Designing a nanobody against a Bacteroidota cupin protein

An aspartate on a loop of the target, a cupin domain-containing protein from Bacteroidota, offers its negative charge to the starting nanobody. Beside it lies a largely nonpolar patch of strands. All structures and effects on binding described here come from computation, and none is measured.

Target sequence: MTRFALLTATLAVGVGLPSFAQTIPTASPVAKTTPAPGVVFPKGDRAPAQNFTGEVYVYLLVKDDPAFNCVSGNVTFAPGARSNWHTHAAGQILMVTEGLGYYQEKGQPIRLLRKGDVVKALPGVEHWHGASPKQGMTHISLNVNTEKGIVTWGRPVTDQEYNSYK

Starting nanobody: QVQLVESGGGSVQPGESLRLSCQASGRIPRLYTMAWYRQAPGKQRELVARIASDGSPVYGDSAWGRFTISRDNTRNTVYLQMTSLNVEDTAVYYCNGRRWAEGYPLDLENYWGRGTQVTVSS

Predicted starting complex, target first:
Amino acid sequence: MTRFALLTATLAVGVGLPSFAQTIPTASPVAKTTPAPGVVFPKGDRAPAQNFTGEVYVYLLVKDDPAFNCVSGNVTFAPGARSNWHTHAAGQILMVTEGLGYYQEKGQPIRLLRKGDVVKALPGVEHWHGASPKQGMTHISLNVNTEKGIVTWGRPVTDQEYNSYK
Amino acid sequence: QVQLVESGGGSVQPGESLRLSCQASGRIPRLYTMAWYRQAPGKQRELVARIASDGSPVYGDSAWGRFTISRDNTRNTVYLQMTSLNVEDTAVYYCNGRRWAEGYPLDLENYWGRGTQVTVSS
Repeated sequence: MTRFALLTATLAVGVGLPSFAQTIPTASPVAKTTPAPGVVFPKGDRAPAQNFTGEVYVYLLVKDDPAFNCVSGNVTFAPGARSNWHTHAAGQILMVTEGLGYYQEKGQPIRLLRKGDVVKALPGVEHWHGASPKQGMTHISLNVNTEKGIVTWGRPVTDQEYNSYK
Repeated sequence: QVQLVESGGGSVQPGESLRLSCQASGRIPRLYTMAWYRQAPGKQRELVARIASDGSPVYGDSAWGRFTISRDNTRNTVYLQMTSLNVEDTAVYYCNGRRWAEGYPLDLENYWGRGTQVTVSS
């Protein structure tokens, strides 16, 4: 007998979790659950170099999960590192958790990314992302509707393109 | 290269059963999951059931209580046993297989069969 053991986290959630927040007295101790500054998820292993320039690390957070139909990872770029140009058939969401990054869609100027920024790369839009020249960047990636495919890789981002930020 | 070939589709009356098969062939990569999707006319493709290489299944809403997915890893074959069929089950049923891509750990490759038609009508 095979069982998928993930059961419903009870809908204590639906009304429960916020309800608990509504009844909390003054100042709960939260010290042990507070993450260290700048460290949210593990850095993981060096990504294979064929689709990246410089050092890039990936830690898988959510495998392609039938219930959620997504893949998510923690991606860390060393200073100067970046992806190749690429597209996502079902789009991609990036959530920057640390550092200073670059994001560029084809035909658009480089956009600066800071901790707390969220990027929605729409389906089929060619783009790249990475760290700034002097400061690394870490983001969570989220790809949904994974049956449509996740990524199609293009060419490396040239130094000229990378250095075009004003 | 992975090829997925579905069989077992056909026309049945409401209340009857069908068993679909899908065999993976060619140069067989490790497929960490296999699945059945379906697409009815005018509707979006939807997950029917998915099964990991260890045999753990997950069912979509459409399969609730009536369908069973199973997998034979030695034959690289996935099955969908469908019982108590009704007219809303009329669709093209597609086999899907997935493996992790080698070039980026957050990427996967999808393989799709051509589909097999299931028609439920009185």

Numbering is sequential along each chain, without an antibody scheme. The aspartate is target D64, initially paired with binder R50 and R98. Each step makes substitutions in the binder and is compared with the baseline, the best design so far.

1. What do V58A, L106V and L108F do to complex formation? Result: it is predicted to be disfavoured, and the baseline stays. In the baseline, binder V58 in CDR2 touches target P66. In CDR3, L106 lies across target V58, L60, V71 and G73, while L108 meets target D64, T146 and I150. The variant has no reliable pose. A shorter residue at 106 may underfill the patch, or a ring at 108 may crowd it.

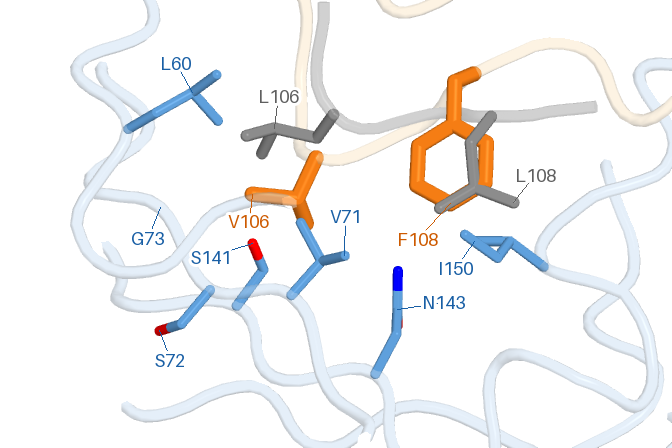
L106V and L108F near target L60, V71 and I150, with old side chains gray, new ones orange and target residues blue. Dashes in these pictures mark polar contacts in a single prediction; some don't hold up in repeat predictions, and the text doesn't count them.

2. Do Y104F, L108K and N110L strengthen, weaken or preserve binding? Result: they weaken it greatly, by this estimate, and are dropped. Binder Y104 normally rests against target F52 and W153, and N110 hydrogen-bonds to the target backbone at T146 and E147. The new complex cannot be placed with confidence. Leucine cannot make those side-chain bonds, and lysine brings charge beside nonpolar target I150, so several causes are plausible.

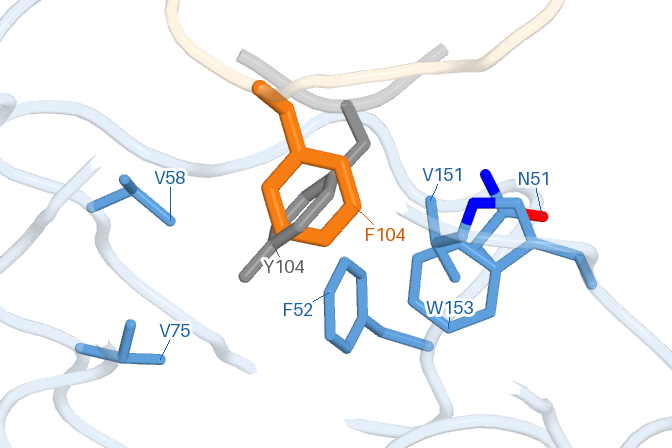
Y104F near target F52 and W153, with the variant laid onto the earlier pose.

3. How do W100L and N110H affect the thermodynamic favourability of binding? Result: it is predicted to go down, so neither is kept. Binder W100 in CDR3 covers target K63, D64 and V71. Leucine offers less surface there, and histidine may not reproduce the backbone bonds of N110. Without a dependable pose, both explanations remain guesses.

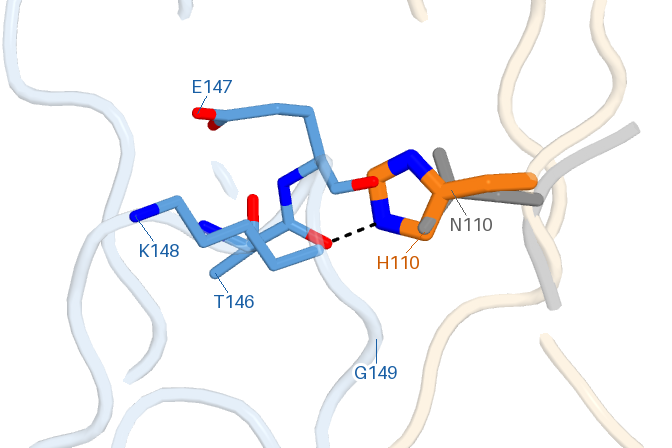
N110H beside target T146 and E147.

4. Is the V58W, R98Y variant better than, worse than or the same as the baseline? Result: far worse in predicted binding, and it is set aside. Binder R98 in CDR3 forms a salt bridge with target D64, hydrogen-bonds to T146 and touches E147. Tyrosine puts a rigid ring among these polar groups, while tryptophan adds bulk by target P66. Either might obstruct docking, but no clear pose emerges.

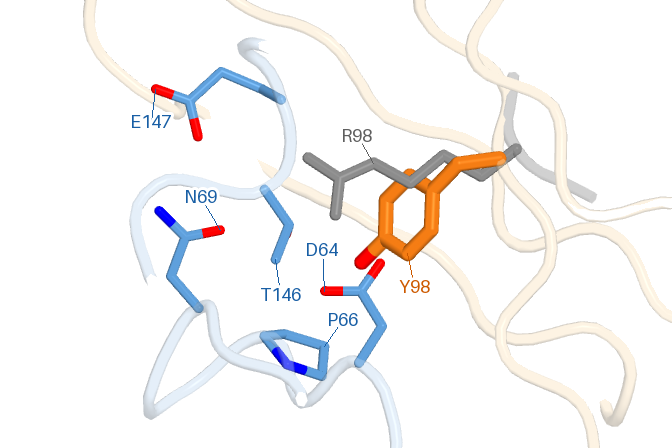
R98Y near target D64, T146 and E147, with the variant laid onto the earlier pose.

5. Is the R50V, R98M, Y104W variant a gain, a loss or neutral for binding? Result: a large predicted loss, leaving the baseline in place. Binder R50 in CDR2 touches target P66 and, like R98, pairs with D64. The variant removes both charges and enlarges the ring beside target F52 and W153. Its placement is uncertain, and the effects cannot be separated.

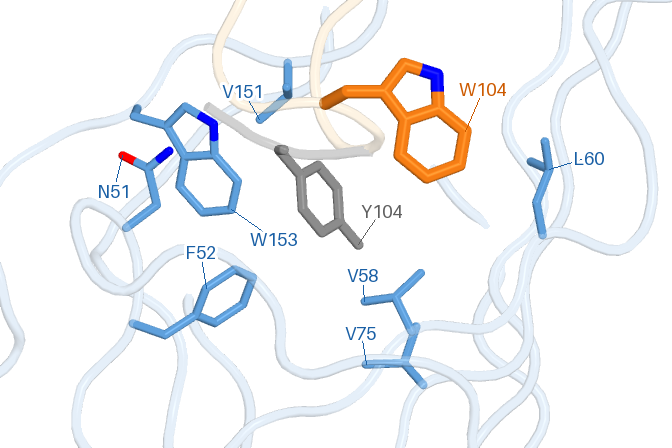
Y104W near target F52 and W153, with the variant laid onto the earlier pose.

6. What do P57T, W100F and L108I do to complex formation? Result: it is predicted to be favoured, and all three enter the baseline. Binder position 57 in CDR2 makes no lasting target contact before or after. F100 retains target K63 but gives up D64 and V71, and I108 has the same partners as the leucine. The contacts do not explain the gain, which might reflect better loop shapes.

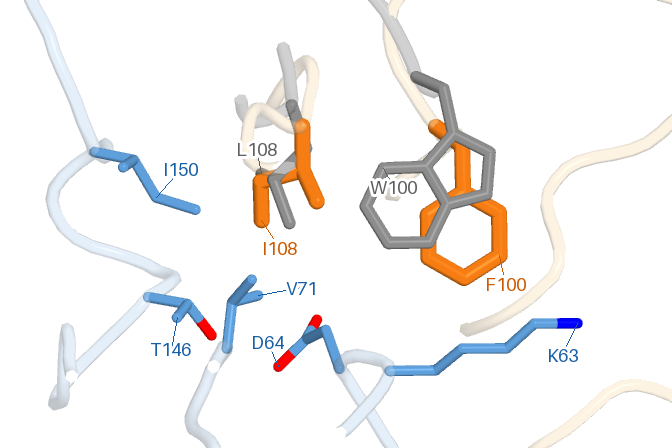
L108I and W100F near target K63, D64 and I150.

7. Do Y104H, L106F and I108L strengthen, weaken or preserve binding? Result: they weaken it sharply, by this estimate, and are discarded. Histidine offers target F52 and W153 a smaller, more polar ring. Phenylalanine may be too bulky where binder L106 meets target L60 and V71, and position 108 reverts to leucine. No trustworthy pose is available to show which matters.

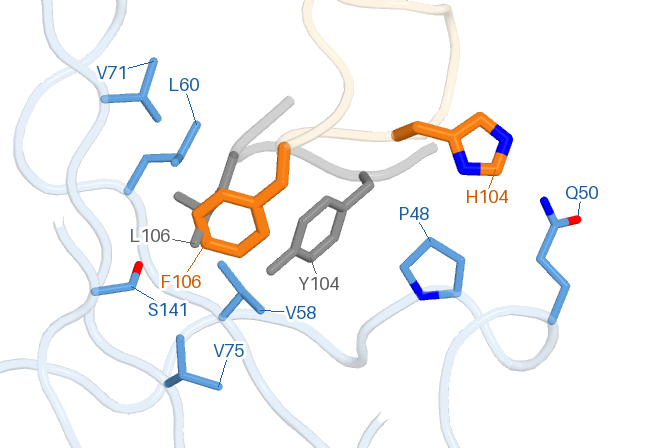
L106F and Y104H near target V58, L60 and V71.

8. How does Y104F alone affect the favourability of binding? Result: it is predicted to go down, and tyrosine stays. Removing just the hydroxyl from the ring beside target F52 and W153 leaves the docking uncertain. That group therefore seems to matter, although the baseline shows no hydrogen bond from it to the target that would explain why.

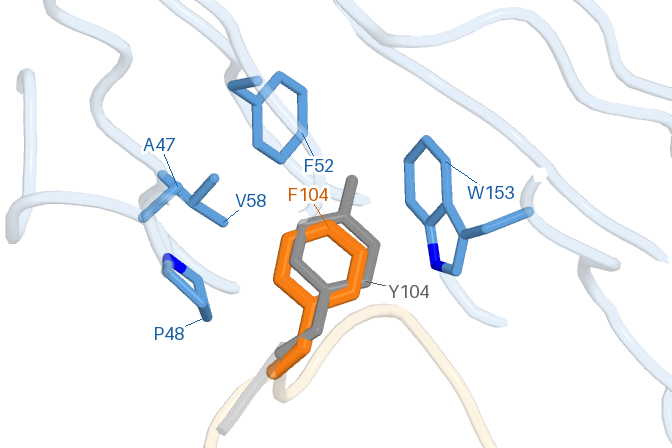
Y104F near target P48, F52 and W153.

9. Is the A52F variant better than, worse than or the same as the baseline? Result: far worse in predicted binding, so alanine remains. Binder A52 in CDR2 sits against target P66, and with phenylalanine the model finds no convincing pose. The likely reason is that this close approach has room for a methyl group but not a ring.

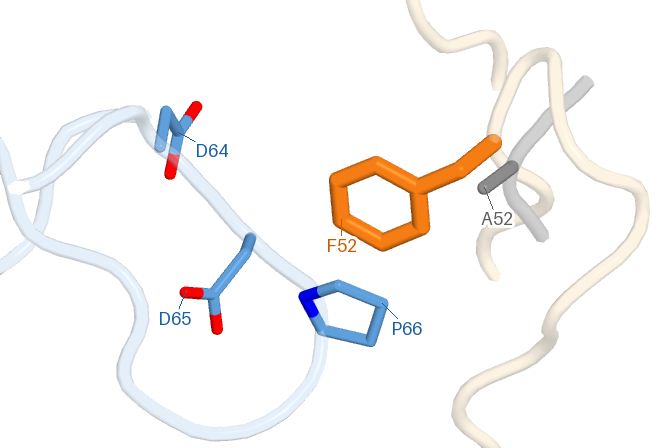
A52F beside target D64, D65 and P66.

10. Is the S56R, V58A variant a gain, a loss or neutral for binding? Result: a predicted gain, and both join the baseline. In CDR2, binder S56 only grazes target P66, whereas the long, positive R56 reaches target D65 and forms a salt bridge. Binder A58 still touches P66, as valine does. The new charge pair is an attractive explanation, though neither substitution is tested alone.

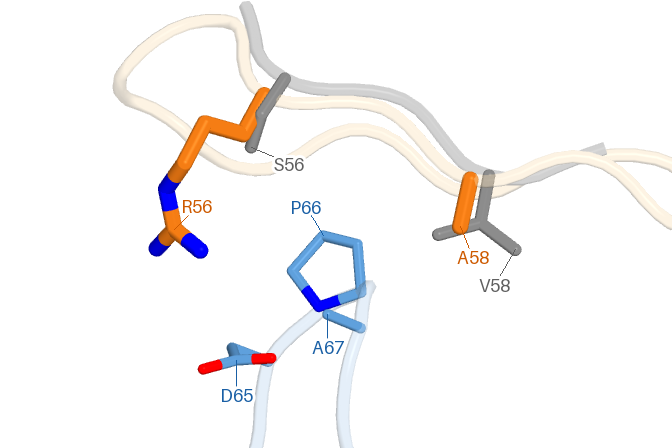
V58A and S56R beside target D65, P66 and A67.

11. What do A58S and D107E do to complex formation? Result: it is predicted to be strongly disfavoured, and neither is retained. Serine brings a hydroxyl to the nonpolar ring of target P66. Glutamate lengthens binder D107, the CDR3 residue lying against target V151. Either could spoil a close fit, but the modelled pose is too uncertain to tell.

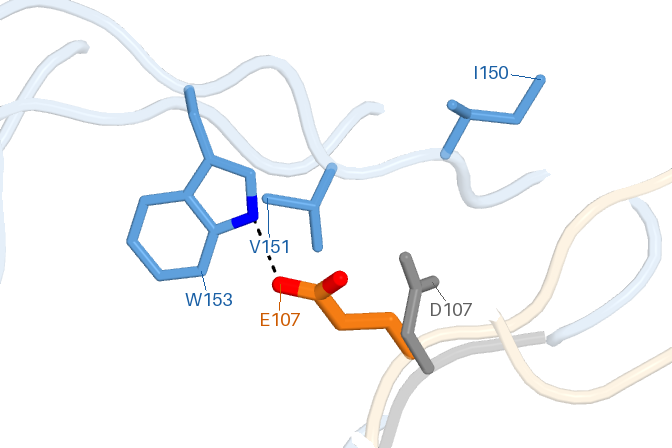
D107E near target I150, V151 and W153.

12. Does R98L strengthen, weaken or preserve binding? Result: it weakens it, by this estimate, and is not adopted. Binder R98 here pairs with target D64 and hydrogen-bonds to N69 and T146, while leucine merely brushes T146 and E147. Binder T33 in CDR1 gains hydrogen bonds to D64 and A52 gains contact with it, but I108 loses target I150. A nonpolar side chain seems poorly suited to these polar neighbours.

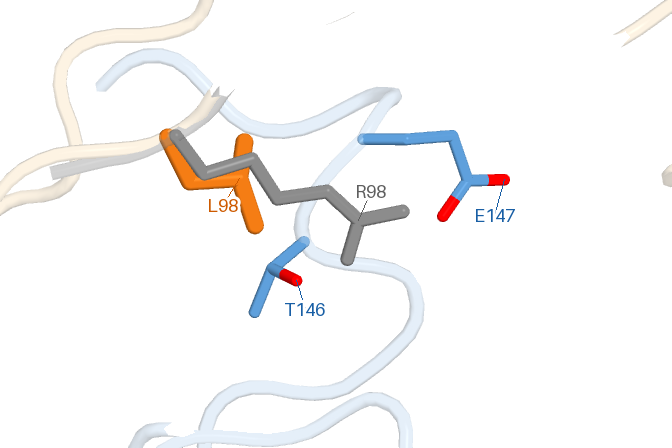
R98L near target T146 and E147, with the old binder laid onto the new pose.

13. How do I51G, G103L and D107F affect the favourability of binding? Result: it is predicted to fall steeply, and the baseline stands. In CDR3, L103 reaches target P48 and Q50, where glycine only skims P48, and F107 adds target H88 and W153 to V151. Binder L106 and N110 also gain contacts. However, I108 loses target I150, and position 51 in CDR2 loses its faint touch on P66. The added contacts do not explain the fall; glycine at 51 might destabilise CDR2.

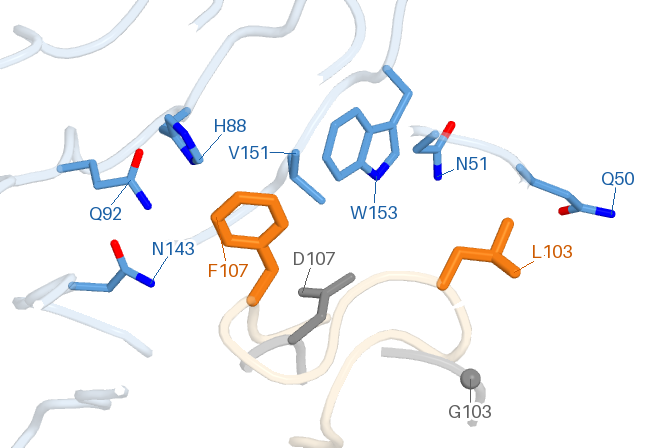
D107F and G103L near target Q50, H88, V151 and W153.

14. Is the F100Y, L106N, I108L variant better than, worse than or the same as the baseline? Result: worse in predicted binding, and it is dropped. Binder Y100 trades target K63 for D64, hydrogen-bonding to its backbone, and T33 also bonds to D64, while R98 loses its bond to target N69. L108 keeps target I150 but swaps T146 for D64. N106 keeps target L60 and V71 but loses V58 and G73. A polar amide on this greasy patch may cost more than the new bonds return.

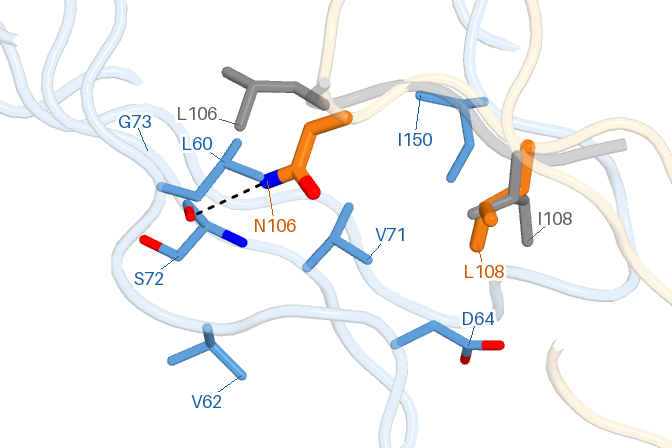
L106N and I108L near target L60, V71 and I150.

15. Is the R50W, D107E variant a gain, a loss or neutral for binding? Result: a large predicted loss, so neither is carried forward. Binder W50 lies against target D65 and P66, giving up arginine's hydrogen bond to N69, while E107 still touches target V151. The pose shifts: L106 gains a backbone bond to target N143, but binder Y37, A52 and R56 lose target E147, P66 and D65 respectively. The bulky ring may displace CDR2, though D107E could contribute.

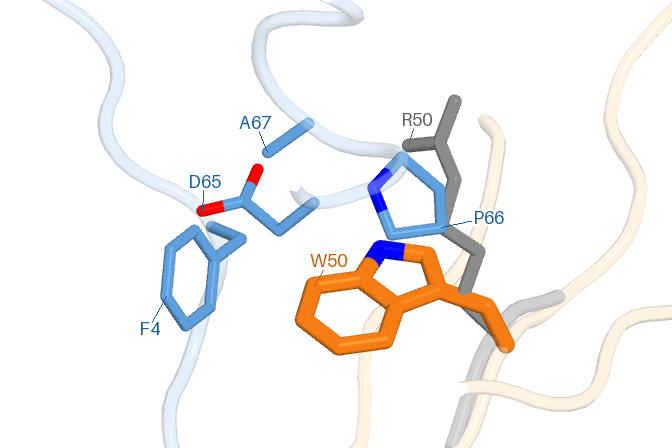
R50W near target D65 and P66, with the old binder laid onto the new pose.

16. What does R98Q do to complex formation? Result: it is predicted to be favoured, and the variant becomes the baseline. Glutamine gives up target D64, N69 and E147 but keeps the hydrogen bond to T146. Binder T33 and A52 engage D64, just as with R98L, so that rearrangement alone is not enough. The shorter polar side chain probably allows it while preserving the T146 bond and the contact of I108 with target I150.

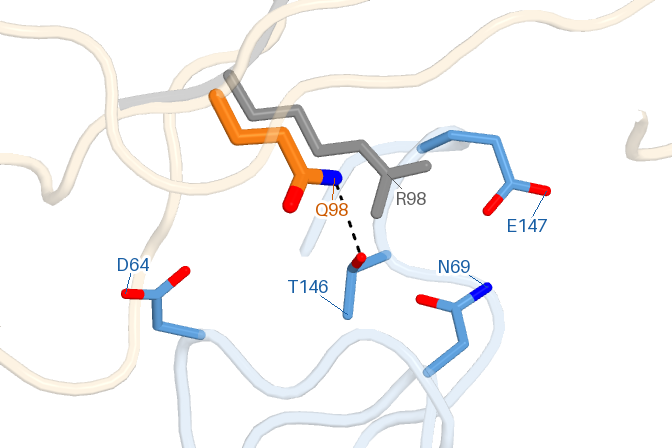
R98Q near target D64, N69, T146 and E147.

The best design overall carries S56R, P57T, V58A, R98Q, W100F and L108I. Its predicted binding is far better than the start's, with moderate confidence in the modelled interface.

Final nanobody: QVQLVESGGGSVQPGESLRLSCQASGRIPRLYTMAWYRQAPGKQRELVARIASDGRTAYGDSAWGRFTISRDNTRNTVYLQMTSLNVEDTAVYYCNGQRFAEGYPLDIENYWGRGTQVTVSS

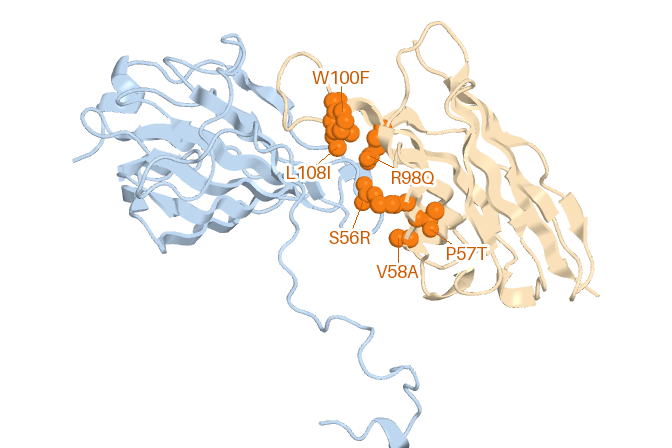
The final complex, with the target pale blue, the binder pale orange and side chains that differ from the start as orange spheres.

What does this target want from a binder? At the target's acidic loop, the predictions favour hydrogen bonds to D64 from binder T33 and S53, and an arginine at 56 for D65. A salt bridge to D64 appears dispensable. Against target P66 they favour small side chains at binder 52 and 58, alongside R50.

Across the target's strands, they favour tyrosine at binder 104 against F52 and W153, leucine at 106 on the patch around L60 and V71, and isoleucine at 108 against I150. Binder F100 covers target K63, and D107 rests on V151. Around target T146 and E147, they favour the amides Q98 and N110, with framework Y37 and W112 packed against E147.

The clearest things to avoid, each predicted to weaken binding on its own, are a bulky ring at binder 52, leucine at 98 and loss of the hydroxyl at 104. Replacements at 50, 106, 107 and 110 also fare poorly in the predictions, but only in combinations, so those warnings are less certain.